The site on this DUF559 domain-containing protein poses a mixed chemical problem. Positively charged arginines and lysines lie alongside prolines, a valine and tryptophans, so a binder has to cover nonpolar surface while accommodating charged groups that are costly to take out of water. All structures and binding effects described here come from computation, and none has been measured.

Target sequence: MSLPEVKLWRVLRQRPEGLKFRRQHPCGPYVADFYCHEARLVIEVDGEAHNRGNSPQRDEQRDDWFSAKGLTVLRIPAVAILNELDAAVMGIMTTAKGQIGED

Starting minibinder, 93 residues: NDFEKIKKILEKAFRYLVRDFKEYGDDVDEEIKEFKEMVDDMIESLEIDISDPENKKAYKKYKKEMIKAFKKIEKKLKKLKKKKKKKKKKKKQ

Folding the sequences together gives this model.
């Protein structure tokens, strides 16, 4: 795991507000950086290596696959995790609670 | 081949699931169910991987072994929980 992923996992592994997160979780043909099953939420850390060579078409194909499976994808810039970890965690928790509350 | 590619991913994911299960003591049946769904989704999305009889046989064996490993860990955790409850009872008395 990269440095941003390690920093984020240190928070998510403590199951904030009782939500269980997985790391490096296979989702079909893809591997999610983090995943919350209860919220059907995939979390991807976007860094320079992740964005290198990627096309909008490949991102759209991945998003379509996730959407067809009922999964929401939240992409977080690596710099936001490194520089504003508390805000990144708040965004994750707000999104996750919103997904669960819709049921 | 295609199975070998996903085998490494599945083994890494399994190690993380086991570490979390050991740490939190989650329901083993729910962990097995989530693991099976994860593996089946990957196999479905990589449609070529299971058409080969050798890959299909190896995949079935892998799933069976991982389920067995989960259940073995559950038995150990149940024994540890019983020991901890007995210690707490004696400590309160």
């Amino acid at each position: 795991m990269s440095l941003p992923e390690v920093k984020l996992w240190r928070v998510l592994r403590q199951r904030p507000e009782g939500l269980k997160f997985r790391r490096q979780h296979p989702c079909g043909p893809y591997v999610a950086d983090f995943y919350c099953h209860e919220a059907r939420l995939v979390i991807e850390v976007d860094g320079e290596a992740h964005n290198r060579g990627n096309s909008p078409q490949r991102d759209e194909q991945r998003d379509d696959w996730f959407s067809a499976k009922g999964l929401t994808v939240l992409r977080i810039p690596a710099v936001a995790i490194l520089n504003e970890l508390d805000a990144a965690v708040m965004g994750i928790m707000t999104t996750a609670k919103g997904q669960i509350g819709e049921d | 081949n295609d199975f070998e590619k996903i085998k490494k991913i599945l083994e890494k994911a399994f190690r993380y699931l086991v570490r979390d299960f050991k740490e939190y003591g989650d329901d083993v049946d729910e962990e097995i169910k989530e693991f099976k769904e994860m593996v089946d989704d990957m196999i479905e999305s990589l449609e070529i991987d299971i058409s080969d009889p050798e890959n299909k046989k190896a995949y079935k064996k892998y799933k069976k072994e991982m389920i067995k490993a989960f259940k073995k860990i559950e038995k150990k955790l149940k024994k540890l929980k019983k020991k901890k409850k007995k210690k707490k009872k004696k400590k309160k008395q």

At the start, binder helix 1 lays I9, A13 and Y16 against target strand residues, including R23, Q24, P26 and V31. Helix 2 offers acidic side chains to target K20, R22 and K69. Mutations always belong to the binder, and each variant is made from and compared with the reference, the best design so far.

## Variant 1

What does I6L+E23K+E31D+E34V do?

Prediction: It is expected to enhance affinity, and becomes the reference. In helix 1, L6 gains contact with target P29, while K23 gives up a salt bridge to target R13. In helix 2, D31 keeps the bridges to target K20 and R22, and V34 trades its R22 bridge for packing. Binder Y24 shifts onto target W9 and R13, and binder D41 meets target W65. Added packing may outweigh the lost charge pairs, but no mutation is isolated.

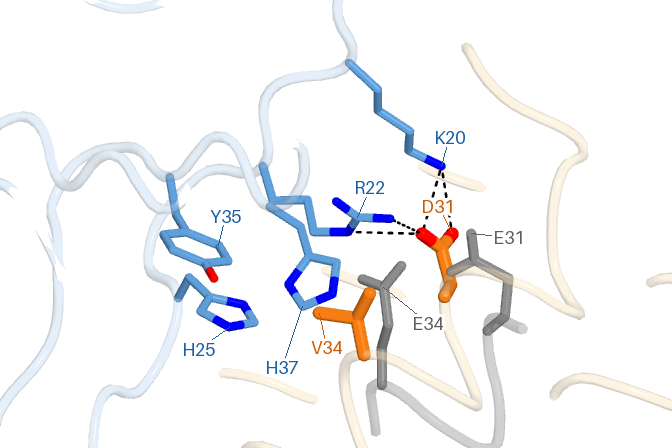
E34V and E31D near target K20, R22 and H37, with old side chains gray, new ones orange and target residues blue. These views use one predicted model apiece and draw its polar contacts as dashes; the description keeps to bonds found in a majority of the models.

## Variant 2

How does K23E+Y24L+E37L+S45L fare?

Prediction: A large reduction in affinity is expected, and no reliable binding pose emerges. In the reference, binder Y24 lies against target W9 and R13, and S45 of helix 2 against target P29. Leucine may be a poor substitute for the flat ring and too bulky for the serine's space.

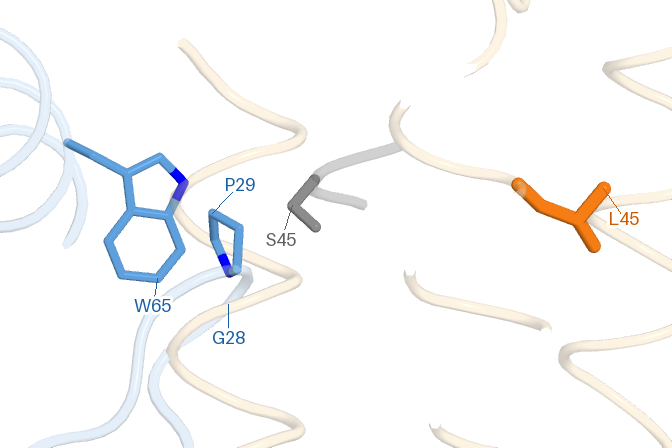
S45L overlaid on the reference pose, beside target G28, P29 and W65.

## Variant 3

What follows from L6V+Y24F+E30L+S45A?

Prediction: Affinity is expected to fall sharply. The binder cannot be placed with confidence. L6V and S45A both trim side chains that meet target P29, Y24F removes a hydroxyl near target R13, and E30L removes a charge near target R22. Small losses may add up, though their shares are unknown.

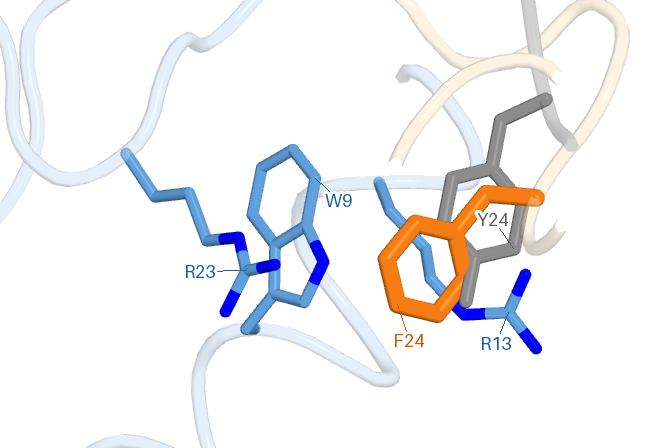
Y24F with target W9, R13 and R23.

## Variant 4

What is the effect of N1S+S45L?

Prediction: This pair is expected to reduce affinity greatly, leaving no dependable model of the complex. The binder's terminal N1 has no stable target contact in the reference, so suspicion falls on S45L, which would put a branched side chain close against target P29.

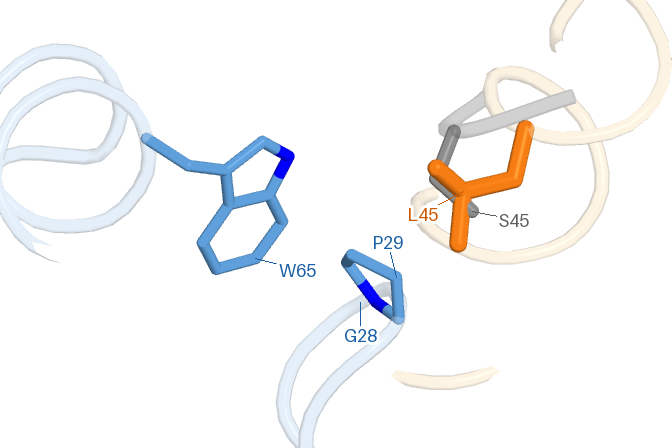
S45L next to target G28, P29 and W65.

## Variant 5

How does R19D+E37A compare?

Prediction: Reduced affinity is expected. In helix 1, D19 turns a repulsion with target R23 into a salt bridge, while A37 gives up only glancing contacts. Other polar contacts appear, but binder L6, V34 and M38 lose their packing on target P29, R22 and P26, respectively. New charge pairs apparently do not repay that loss.

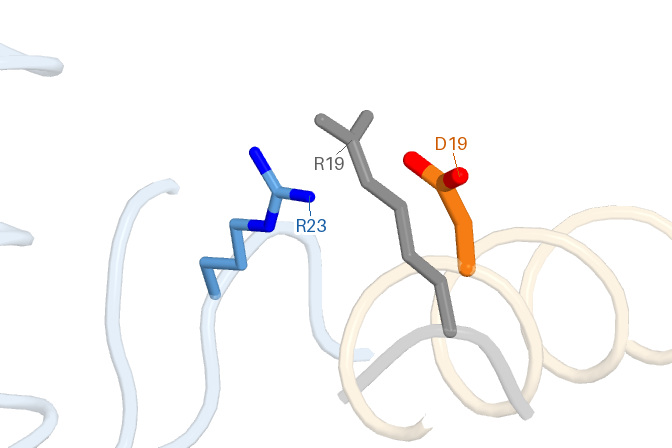
R19D beside target R23.

## Variant 6

What happens with Y24Q+M38L?

Prediction: The variant is expected to reduce affinity. Binder Q24 only grazes target W9 and R13, where tyrosine offers a broad aromatic face. In helix 2, L38 keeps contact with target P26 and adds H25. The missing ring is a plausible cause, although leucine may also contribute.

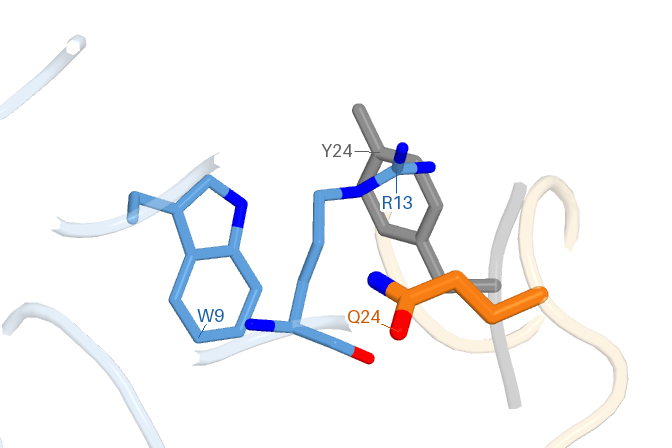
Y24Q with target W9 and R13.

## Variant 7

What does Y16Q+D20Y change?

Prediction: Expected affinity drops steeply, with no trustworthy pose. Both helix 1 positions engage target R23 in the reference: Y16 lies along it and target Q24, while D20 forms a salt bridge with it and touches target W9. The mutations probably dismantle this combination of ring and negative charge around the arginine.

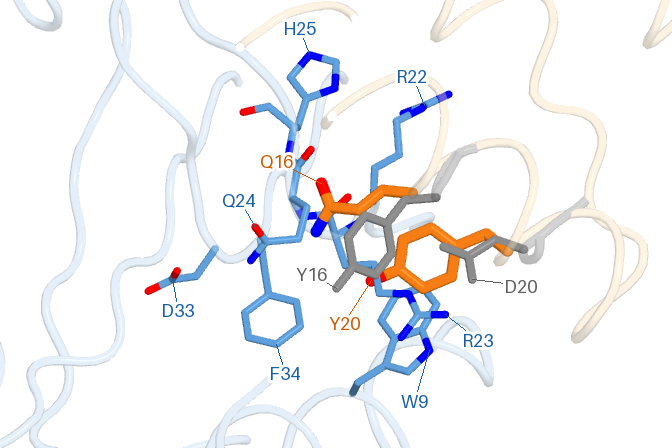
D20Y and Y16Q overlaid on the reference pose, near target W9, R23 and Q24.

## Variant 8

Where does Y24E+E37L lead?

Prediction: Affinity is expected to stay about the same, and the reference is kept. Binder E24 replaces packing on target W9 and R13 with a salt bridge to R13, which may compensate for the ring, although binder K23 now sits near that same positive charge. Binder L37 only brushes target H37.

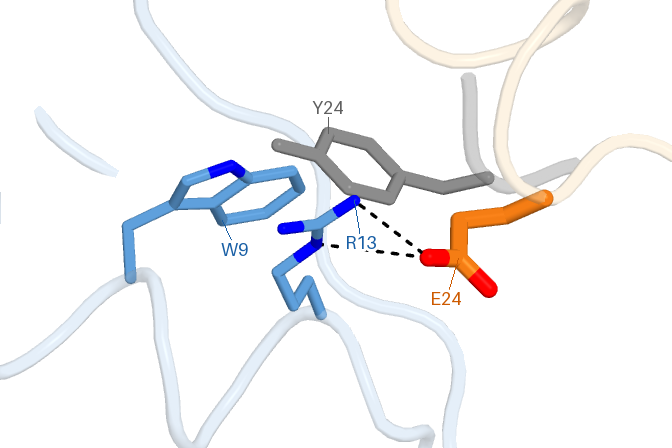
Y24E beside target W9 and R13.

## Variant 9

How does S45A+I50L fare?

Prediction: It is expected to reduce affinity severely, and the binder's placement becomes uncertain. Binder I50 is a loop residue without a lasting target contact, whereas S45 meets target P29. Alanine adds no bulk, so the serine hydroxyl may matter, but the contacts show no hydrogen bond to confirm this.

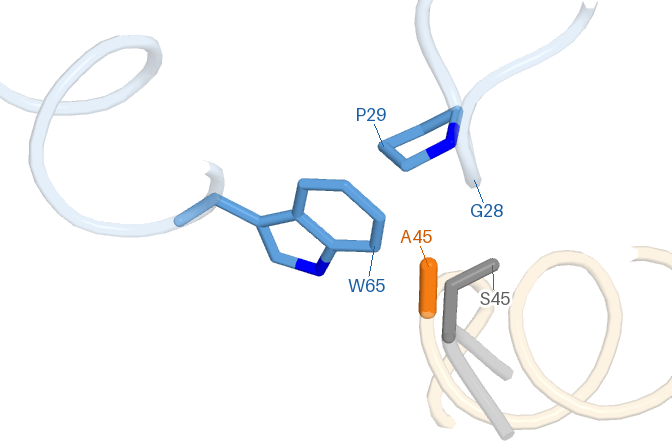
S45A with target G28, P29 and W65.

## Variant 10

What comes of Y16T+S45T?

Prediction: Lower affinity is expected. Binder T16 scarcely reaches target R23 and loses Q24, which suggests that threonine is too short to replace the ring. Binder T45 retains a hydroxyl and still rests on target P29. The pose survives here, unlike in the variants carrying alanine or leucine at 45.

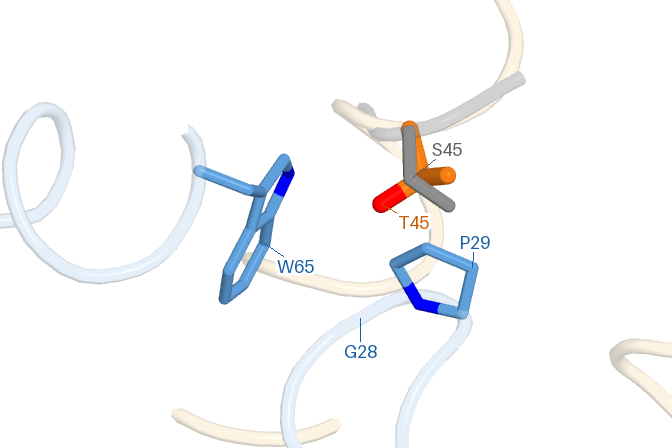
S45T near target G28, P29 and W65.

## Variant 11

What does E37K+M38Y do?

Prediction: These helix 2 mutations are expected to reduce affinity. K37 loses faint contacts with target H37 and R40. Y38 gives up methionine's packing on target P26 and merely skims C27, perhaps because a large, rigid ring cannot fit where the flexible chain does.

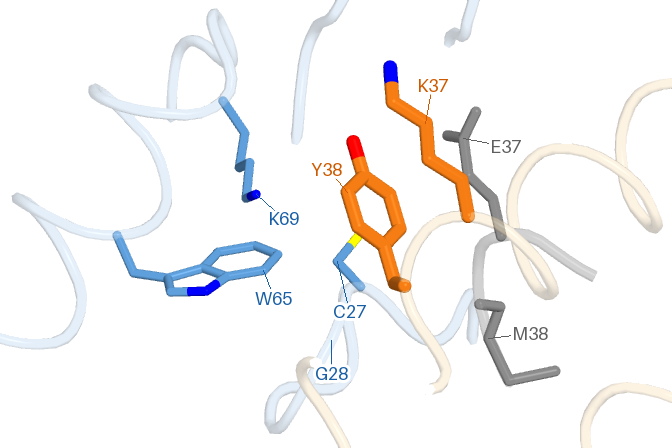
M38Y and E37K near target C27, G28, W65 and K69, with the reference binder overlaid on the new pose.

## Variant 12

How does I9K+E37R compare?

Prediction: A loss of affinity is expected. In helix 1, K9 hydrogen-bonds to the backbone of target P29 and still touches V31, but leaves P26. Binder R37 brings positive charge near target K69, and binder D41 loses contact with target W65. Both poorer nonpolar coverage and repulsion could contribute.

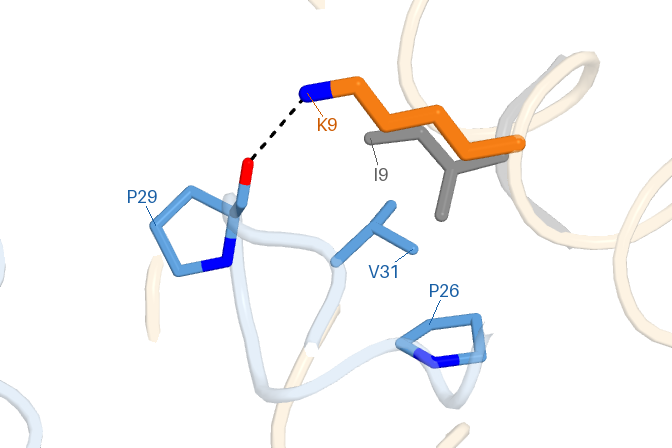
I9K with target P26, P29 and V31.

## Variant 13

What is the effect of A13S+M38A?

Prediction: The pair is expected to enhance affinity greatly, and is carried forward in the new reference. In helix 1, S13 adds a hydrogen bond to the backbone of target Q24 while staying against P26. In helix 2, A38 still touches target P26 with much less bulk. A small hydroxyl suits an accessible strand backbone, and alanine may let the helices settle more comfortably, but the two effects are not separated.

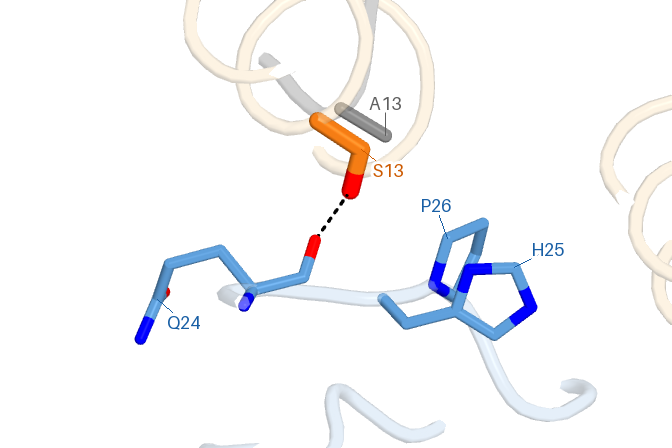
A13S beside target Q24, H25 and P26.

## Variant 14

What follows from I9V+Y24R+E30L+F35L?

Prediction: Much weaker affinity is expected. Binder R24 hydrogen-bonds to the backbone of target R13 and F21, but leaves W9 and approaches the like-charged K20. In helix 2, L35 hardly reaches target P26, which phenylalanine covers. Binder V9 and L30 change their contacts little, making positions 24 and 35 the likelier causes.

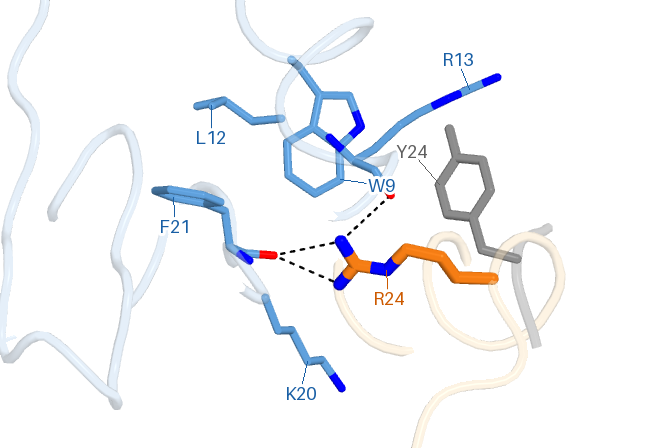
Y24R among target W9, R13, K20 and F21.

## Variant 15

What happens with E37K+S45L+K56L+K84F?

Prediction: This set is expected to reduce affinity sharply, and yields no convincing pose. Binder K56 and K84, in helix 3, have no regular target contacts, and E37 is peripheral. S45 fits against target G28 and P29, so leucine there is again the main suspect, though effects on the binder's fold remain possible.

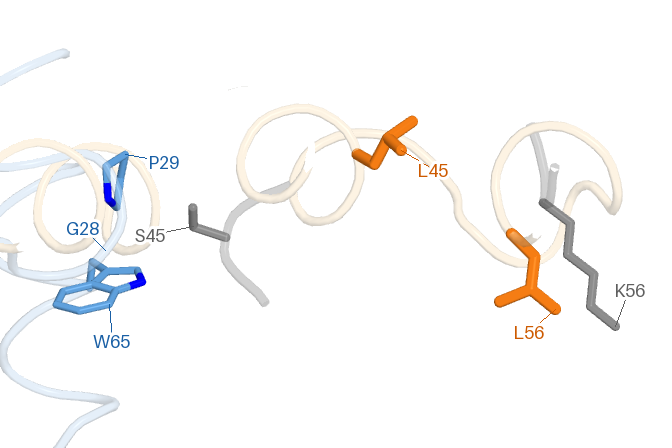
S45L and K56L overlaid on the reference pose, with target G28, P29 and W65.

## Variant 16

Where does M42N+S51K lead?

Prediction: Enhanced affinity is expected, and this variant becomes the reference. In helix 2, N42 withdraws from target P26 and only grazes G28, while loop residue 51 remains without a stable target contact. Binder L10 now meets target P26, and binder F35 meets target H25. Removing methionine may allow these neighbours to pack better, an indirect explanation that remains tentative.

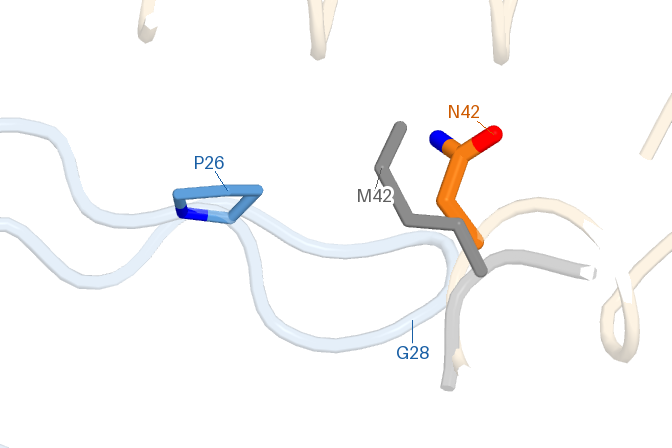
M42N near target P26 and G28.

## Variant 17

How does Y24I+E37G+N42M+D52K fare?

Prediction: Affinity is expected to decline greatly. Binder I24 still touches target W9 and R13 but lacks the hydrogen bonds to R13 and R15. Restored M42 regains target P26, while binder F35 loses target H25 and binder I9 loses target P29. Glycine may also destabilize helix 2. Loop position 52 shows no persistent target contact either way.

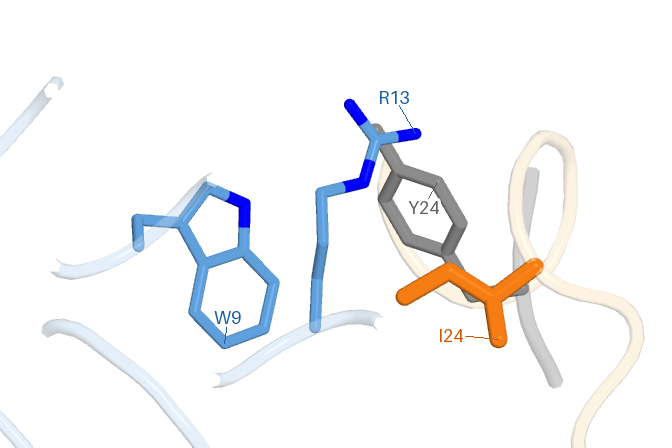
Y24I with target W9 and R13.

## Variant 18

What does K5F+S13F+D26Q+D31A change?

Prediction: A large loss of affinity is expected, with no well-defined complex. S13F removes the hydroxyl that bonds to target Q24 and probably crowds P26. D26Q, in the binder's loop, and D31A remove the charges paired with target R15, K20 and R22. Any of these could be costly, whereas binder K5 has only a marginal contact to lose.

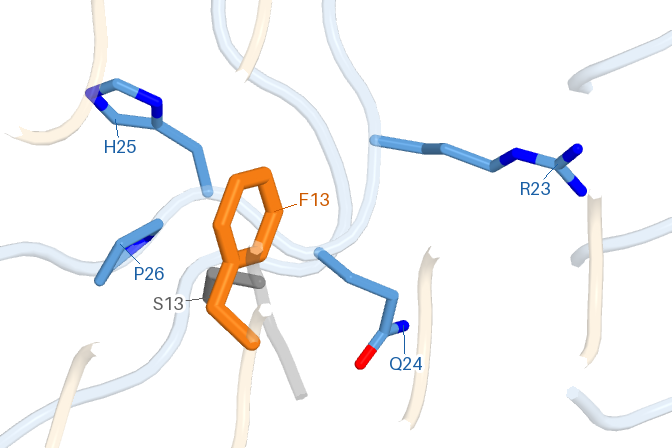
S13F beside target R23, Q24, H25 and P26.

## Variant 19

What comes of D20T+E30Y+V34W+E37T?

Prediction: The combination is expected to reduce affinity strongly, and its pose is unresolved. Binder D20 can no longer supply its salt bridge to target R23, and tryptophan may overfill the space V34 occupies against target R22 and H37. Removing three acidic side chains probably also worsens the match to this positive surface.

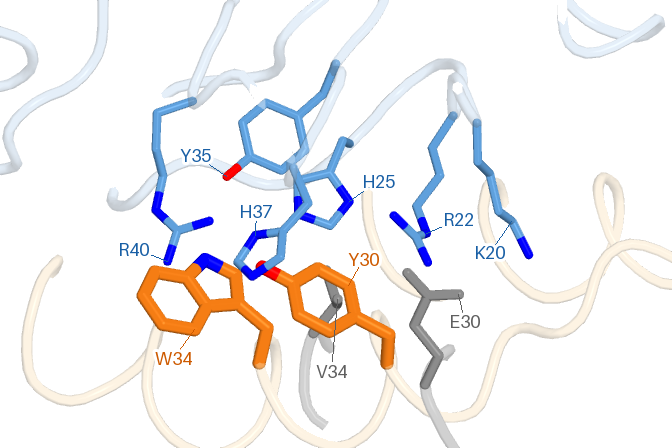
E30Y and V34W overlaid on the reference pose, near target K20, R22, Y35 and H37.

## What the predictions favor

The best design is variant 16, which carries I6L+A13S+E23K+E31D+E34V+M38A+M42N+S51K. Its interface is modelled with confidence, and its expected affinity is far higher than that of the starting design.

Final sequence: NDFEKLKKILEKSFRYLVRDFKKYGDDVDEDIKVFKEAVDDNIESLEIDIKDPENKKAYKKYKKEMIKAFKKIEKKLKKLKKKKKKKKKKKKQ

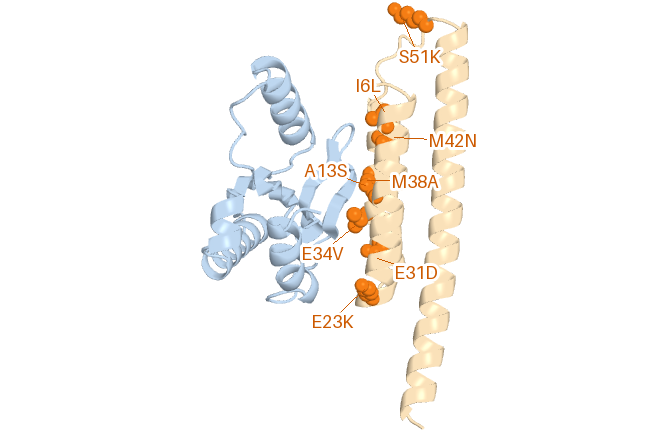
The final complex, with the target pale blue, the binder pale orange and side chains that differ from the start as orange spheres.

The predictions favor nonpolar cover for target P26, P29 and V31, supplied by binder L6, I9, L10 and F35. Close to the target chain they favor small side chains: serine at 13 to bond with the backbone of target Q24, alanine at 38 against target P26, and serine at 45 against target G28 and P29. Asparagine at 42 accompanies better packing by its neighbours.

Around this center, they favor acidic residues facing the target's positive groups: binder D20 with target R23, D26 with R15, D31 with K20 and R22, and D41 and E44 with K69. Binder Y16 covers target R23 and Q24, and the compact V34 meets target R22 and H37. Binder Y24 combines packing and hydrogen bonding around target W9 and R13, although a variant with glutamate there fares about equally.

The predictions argue against bulky side chains at binder positions 13, 34, 38 and 45, alanine at 45, shrinking the rings at 16 and 35, and adding positive charge beside target K20 or K69. Because every variant combines mutations, these preferences are inferences. Across them, a new salt bridge or hydrogen bond looks most useful when the surrounding packing is preserved.